A binder for this site has to solve two chemical problems at once. The target, an HTH arsR-type domain-containing protein from Actinomycetes, sets arginine and lysine side chains beside a patch of leucine, methionine and alanine, so a partner must cover the greasy surface without stranding the charges. The binder here is a helical miniprotein of 88 residues. All structures and binding outcomes below are computed predictions, and none comes from an assay.

Target sequence: MLADPTRLQLAGLLLDEEQSVSELATQLGKPVPAVSQHLAKMRMARLVTTRKVGTSVLYRVENGHVRQLVIDTIGHVEHLLDDVPAHHRAEGSAS

Starting binder: PSPAEREQRRLLIDVLIDLMEDEVAVYRALVERLGIAEEEYERAVRALDEVRALAARGDYGDESYREVFAVMRRGNPKSRRFYEEFAQ

Computed backbone of the complex, before any changes:
Amino acid sequence: MLADPTRLQLAGLLLDEEQSVSELATQLGKPVPAVSQHLAKMRMARLVTTRKVGTSVLYRVENGHVRQLVIDTIGHVEHLLDDVPAHHRAEGSAS
Amino acid sequence: PSPAEREQRRLLIDVLIDLMEDEVAVYRALVERLGIAEEEYERAVRALDEVRALAARGDYGDESYREVFAVMRRGNPKSRRFYEEFAQ
């Protein structure tokens, strides 16, 4: 099993769509407070921003430069973070 | 830079260190479990150590700030262009 890189995983999930802290925590299997702390830190650094929709607060990547940074950093790492229990998928080099 | 600008730079570098730490952890696991990505691991560790040393100085003026991104560029060539854009 690979390491548990929660902060990178959060960035990856937000590339797909804006989401609430509850949704992100559920997908990562992490406590809401832990995820919320990471997101707040990213927001203060202007890597992510928020939008209110009704009573929900949705997080999203701040802008296109940040989005591209996240894509290049996480795209390769995210693939490796997907469980590779069957070494068979590593044989996809012939694809 | 103003005190507010220095604080913003500090916050950004702190988060970048967080992400670099997670990146190092992933490469470490790849090396340990699969025997791959040793070169990437070594570069990521070196870059993380250098950025941490720069941050520990507490100097967020223009030269030190640009040096952080120069270090990140050397440690992760695949993301070099984006670190340059992010620093601007």

At the start, the binder's helix 1 supplies most of the contacts, with help from helix 4. Each round mutates the working design, meaning the best so far, and is judged against it.

Round 1 makes L11->F in the binder's helix 1, where the leucine rests against target M44. Predicted affinity is sharply reduced. The variant has no reliable docked position, so its contacts cannot be read, but a rigid aromatic ring may be too bulky here. The leucine stays.

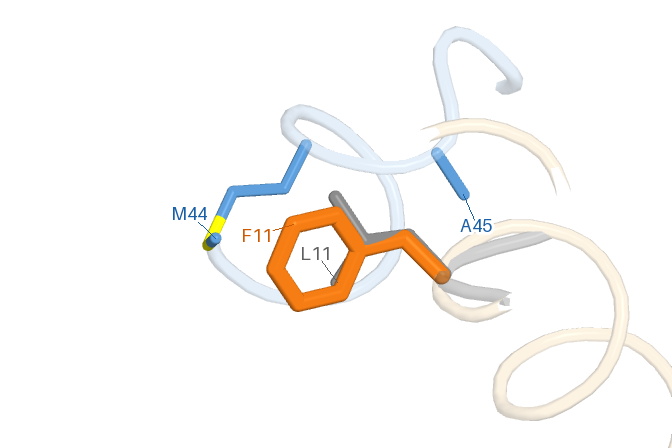
L11->F near target M44 and A45, overlaid on the earlier pose, with the old side chain gray, the new one orange and target residues blue. Only one of the repeated predictions is pictured each time, with dashes for its possible hydrogen bonds; the text goes by what most predictions agree on, which may be fewer bonds.

Round 2 tries D18->E, also in helix 1. This aspartate forms salt bridges with target R7 and K41, and it also lies against R7 and hydrogen-bonds to it through its own backbone. Computed affinity decreases relative to the working design. Glutamate keeps both salt bridges and the packing but loses the backbone bond. Since the charge is unchanged, the extra methylene probably makes for a poorer fit.

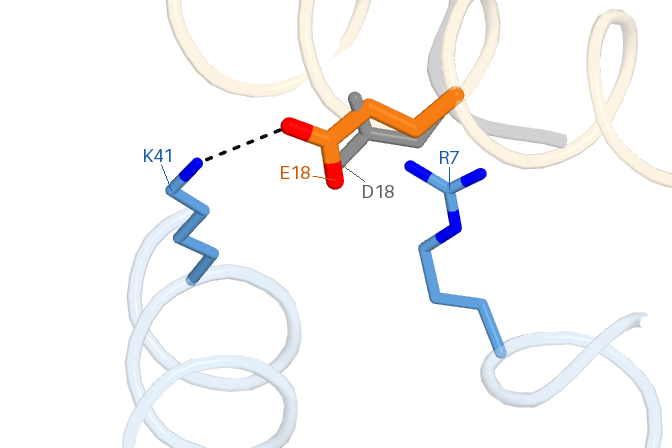
D18->E on the binder, with target R7 and K41.

Round 3 replaces the same bridging aspartate with a neutral amide, D18->Q. This variant is predicted to bind worse. Glutamine touches and hydrogen-bonds to target R7 but cannot form salt bridges. The binder shifts, its D14 losing target K41 and its V15 losing K41 and M42, while binder E23 and F69 pick up target V77 and L69. The negative charge seems to help hold helix 1 in place, and D18 stays.

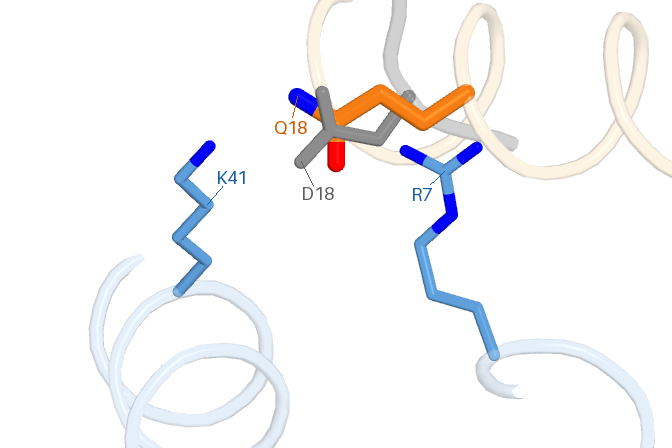
D18->Q on the binder, with target R7 and K41.

In round 4, L19->A trims a helix 1 leucine that leans on target R7. Put simply, the binder is expected to stick far less tightly, and no convincing complex emerges. Arginine has a hydrocarbon stem beneath its charged tip, and leucine may cover that stem in a way a lone methyl group cannot.

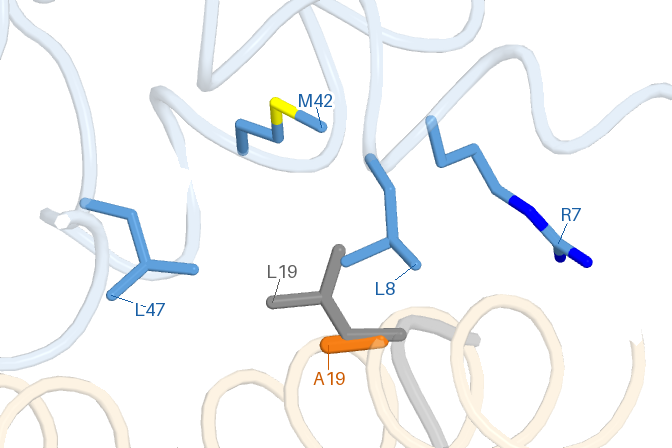
L19->A overlaid on the earlier pose, among target R7, L8, M42 and L47.

Round 5 returns to the binder leucine beside target M44 and tries L11->I. Modelled binding drops steeply, and the binder finds no dependable placement. Isoleucine is the same size as leucine but branches closer to the backbone. Taken with the phenylalanine result, this suggests that shape matters here as well as greasiness.

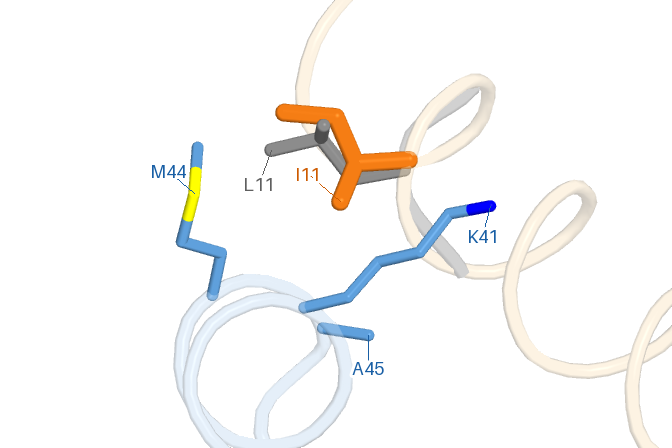
L11->I overlaid on the earlier pose, near target K41, M44 and A45.

Round 6 makes D22->F. This helix 1 aspartate nestles against target P5, R7 and L8, hydrogen-bonds to the backbone of R7 and L8, and forms a salt bridge with R7. The predicted verdict is a badly impaired binder, with no trustworthy pose. The first turn of a helix, where target R7 and L8 sit, exposes backbone NH groups that suit a small carboxylate. Phenylalanine can satisfy neither those groups nor the arginine's need for a countercharge, which likely explains the loss.

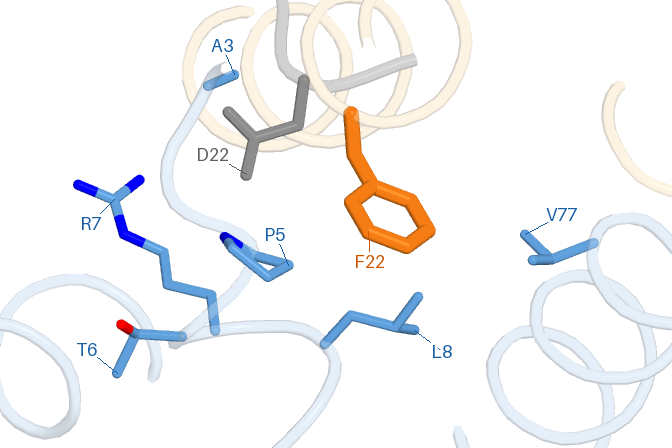
D22->F beside target A3, P5, T6, R7, L8 and V77.

Round 7 pairs D22->P/K78->F, changing that same aspartate along with a binder loop lysine that only grazes target D72. Predicted affinity is greatly reduced, and the docking is again uncertain. Proline removes the carboxylate and may also distort helix 1, although the effects of the two mutations cannot be separated.

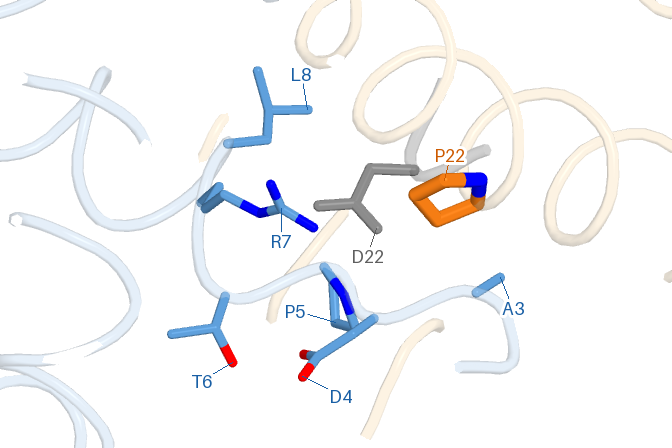
D22->P beside the target stretch from A3 to L8.

Round 8 combines D14->N/D18->Y in helix 1. Both aspartates pair with target K41, and D18 also pairs with target R7. Computed affinity falls far below that of the working design, with no clear bound arrangement. Removing both acidic partners of the lysine is a plausible cause, as is the bulk of tyrosine. The starting sequence remains the working design.

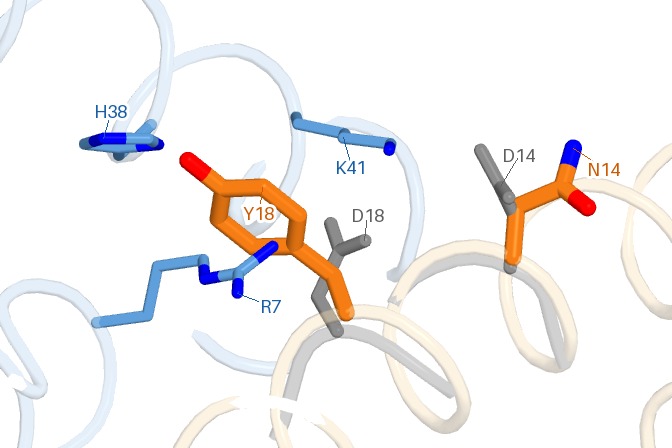
D14->N/D18->Y overlaid on the earlier pose, with target R7, H38 and K41.

Round 9 makes P77->G in a binder loop, at a residue with no lasting target contact. The variant is predicted to bind better. Glycine makes no steady contact either, but the pose shifts. Binder E23, F69 and M72 now meet target V77, L69 and T73 respectively, while binder F82 leaves L69. A more flexible loop may let the helices settle differently on the target. P77->G enters the working design.

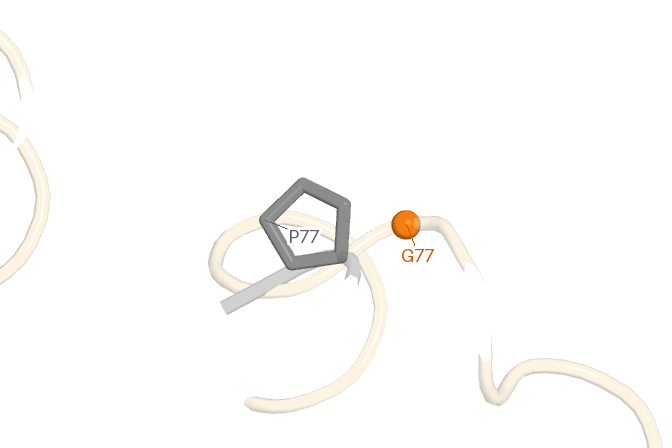
P77->G with the old binder overlaid on the new pose and no target residue near enough to draw.

Round 10 swaps acids in helix 1 with D14->E/E32->D. Binder D14 forms a salt bridge with target K41, while E32 has no regular partner on the target. The binder is expected to stick about as before. E14 keeps the salt bridge and also lies along the lysine, suggesting that either acid can serve here. Neither mutation is kept.

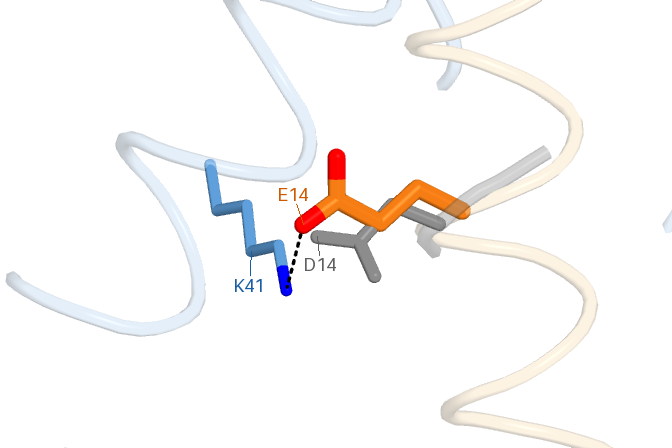
D14->E on the binder, with target K41.

Round 11 tries A25->E, at a helix 1 alanine that just brushes target A3. Modelled binding holds steady. The glutamate makes the same faint contact, so it probably sits at the rim of the interface with its charge in water. The alanine stays.

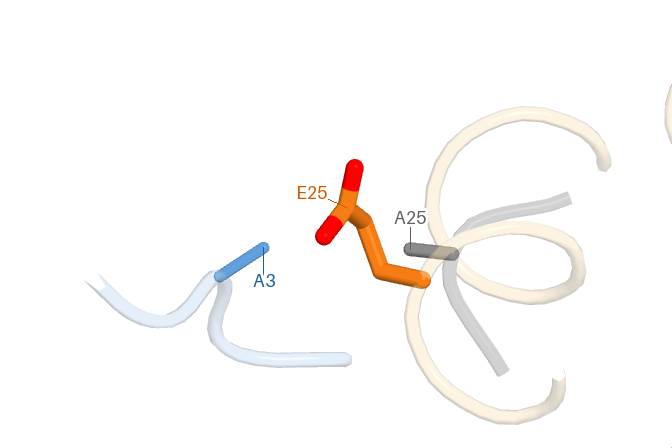
A25->E on the binder, with target A3.

Round 12 makes E23->A, shortening the helix 1 glutamate that now rests on target V77. The predicted verdict is an improved binder. Alanine gives up that contact and only skims target L8, so added packing does not explain the gain. Taking a charge away from a hydrophobic surface may spare the cost of stripping its water. E23->A joins P77->G in the working design.

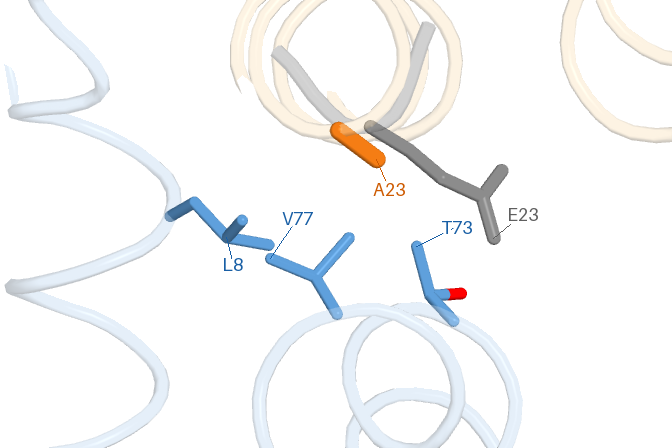
E23->A near target L8, T73 and V77.

Round 13 tests S79->G in the binder's helix 4, where the serine lightly touches target D72. Predicted affinity is essentially unchanged. The pose moves, leaving the glycine just within reach of target H76. The backbone of binder N76 gains a hydrogen bond to that histidine, while binder L11 loses target M44. These changes may cancel, and the mutation is set aside.

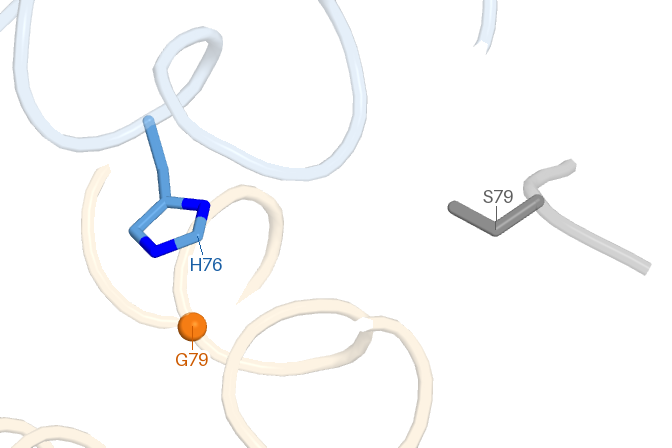
S79->G near target H76, with the old binder overlaid on the new pose.

Round 14 makes V15->Y, at a helix 1 valine tucked against target K41, M42 and A45. Computed affinity decreases greatly relative to the working design. Tyrosine touches the same residues and adds target L47, but the binder shifts. Its D14 and D18 both lose their salt bridges to target K41, and its L11 leaves target M44. The large ring appears to lever the helix away from its charged partners, so valine stays.

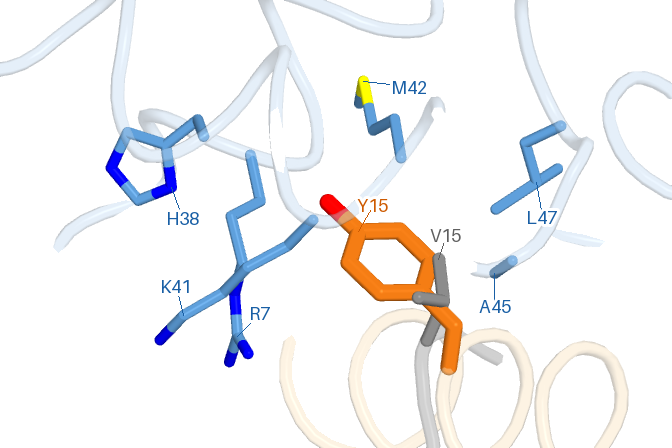
V15->Y among target R7, H38, K41, M42, A45 and L47.

Round 15 reverses a charge with D18->R, at the binder aspartate that bridges target R7 and K41. The variant is predicted to bind much worse. The new arginine still touches R7, but both salt bridges vanish and the pose shifts. Binder D14 and V15 lose target K41, and binder E21 loses its salt bridge to R7. Repulsion among neighboring positive charges is the likely reason.

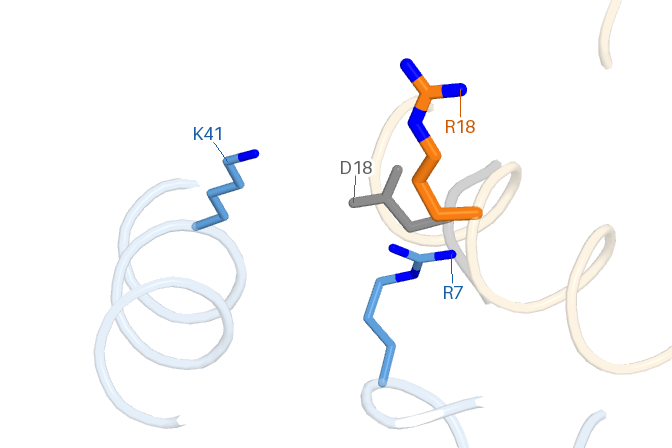
D18->R on the binder, with target R7 and K41.

Round 16 changes helix 4 with S79->A/R81->Y. The serine has only a glancing contact with target D72, and the arginine has no stable one. Put simply, the pair is expected to make the binder stick more tightly. In a shifted pose, binder A79 forms a backbone-to-backbone hydrogen bond with target I74 and binder Y81 lies against target L80, while binder L11 loses target M44. Alanine may steady the local backbone and tyrosine may add useful hydrophobic cover, but neither can be credited alone. Both are carried forward.

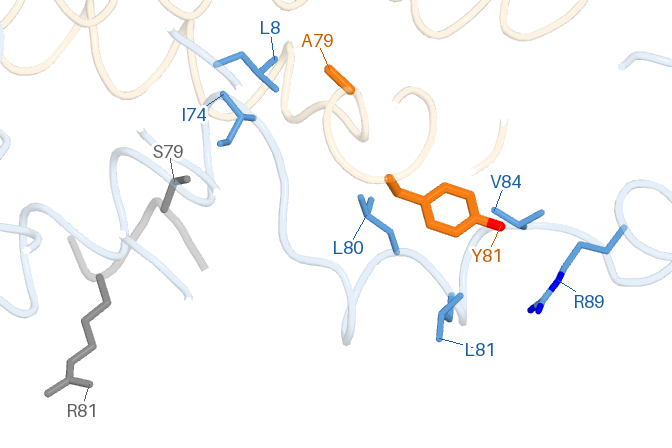
S79->A/R81->Y near target I74, L80 and their neighbors, with the old binder overlaid on the new pose.

Round 17 tries L19->E, at the helix 1 leucine that now contacts target R7 and A11. Modelled binding drops sharply, leaving no credible pose. An acid beside an arginine can look attractive, but this spot also has nonpolar surroundings. Together with the alanine result, the loss suggests a need for a sizeable hydrophobic side chain.

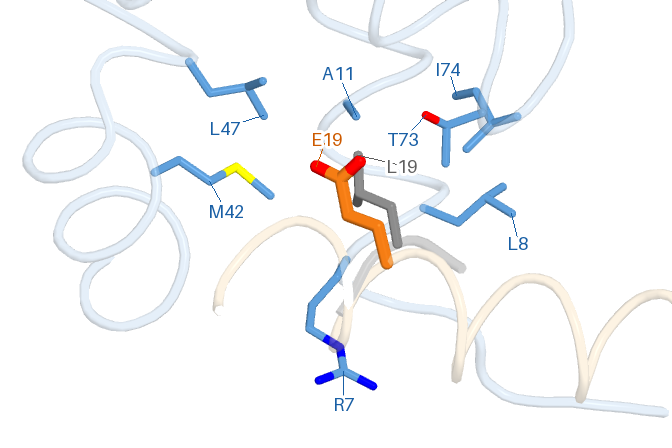
L19->E overlaid on the earlier pose, among target R7, L8, A11, M42, L47, T73 and I74.

Round 18 combines L16->F/F86->I. Binder L16 in helix 1 scarcely reaches target L47 and T73, and binder F86 in helix 4 by now only grazes target L2. The predicted verdict is an equivalent binder. F16 presses against target L47, L69, V70 and T73, while I86 has no persistent contact. Binder L12 also gains target A45 and L47, and binder R73 gains target D72. The contacts do not explain why this extra packing brings no benefit, and the pair is not kept.

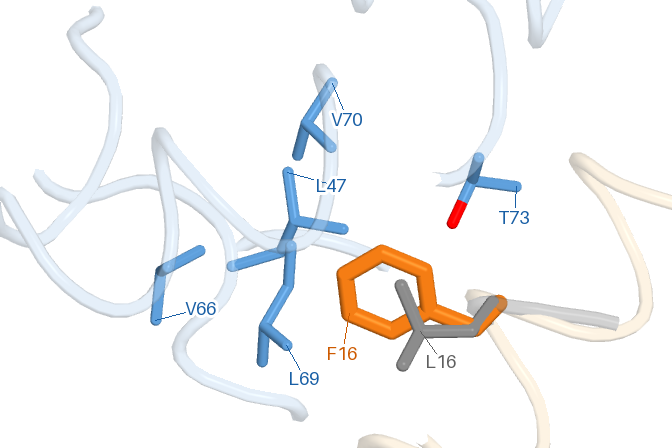
L16->F among target L47, V66, L69, V70 and T73.

The best design overall is the one from round 16, carrying E23->A/P77->G/S79->A/R81->Y. It is predicted to bind far better than the starting binder, and its interface is modelled with confidence.

Final binder: PSPAEREQRRLLIDVLIDLMEDAVAVYRALVERLGIAEEEYERAVRALDEVRALAARGDYGDESYREVFAVMRRGNGKARYFYEEFAQ

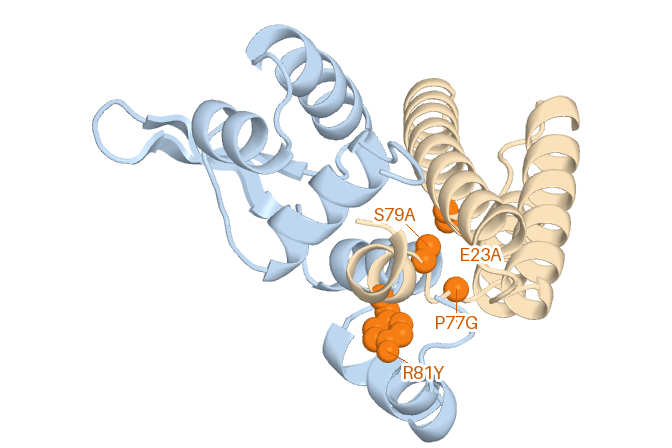
The whole final complex, with the target pale blue, the binder pale orange and the side chains that differ from the start as orange spheres.

Against this target, the predictions favor a helix that presents acids to the basic residues and well-fitted hydrophobic groups between them. Binder D14 and D18 pair with target K41, while binder D18, E21 and D22 pair with target R7, and D22 also holds the backbone of target R7 and L8. Position 14 appears to accept either acid, whereas position 18 prefers aspartate even over glutamate. Among the binder's hydrophobic positions, the favored choices are leucine at 11 and 19 and a compact valine at 15.

The rest of the modelled interface is largely nonpolar, with binder F69, M72 and Y81 covering target L69, T73 and L80. Binder A79 and R80 add backbone hydrogen bonds to target I74, and R80 forms a salt bridge with target D16. On the binder, the predictions prefer alanine to glutamate at 23, glycine to proline at 77, and alanine at 79 together with tyrosine at 81. They argue against removing or reversing the charge at 18, replacing the aspartate at 22, putting aromatic rings at 11 or 15, changing the branching at 11, and shrinking or charging 19. Extra packing alone does not guarantee better predicted binding, least of all when it costs the salt bridges.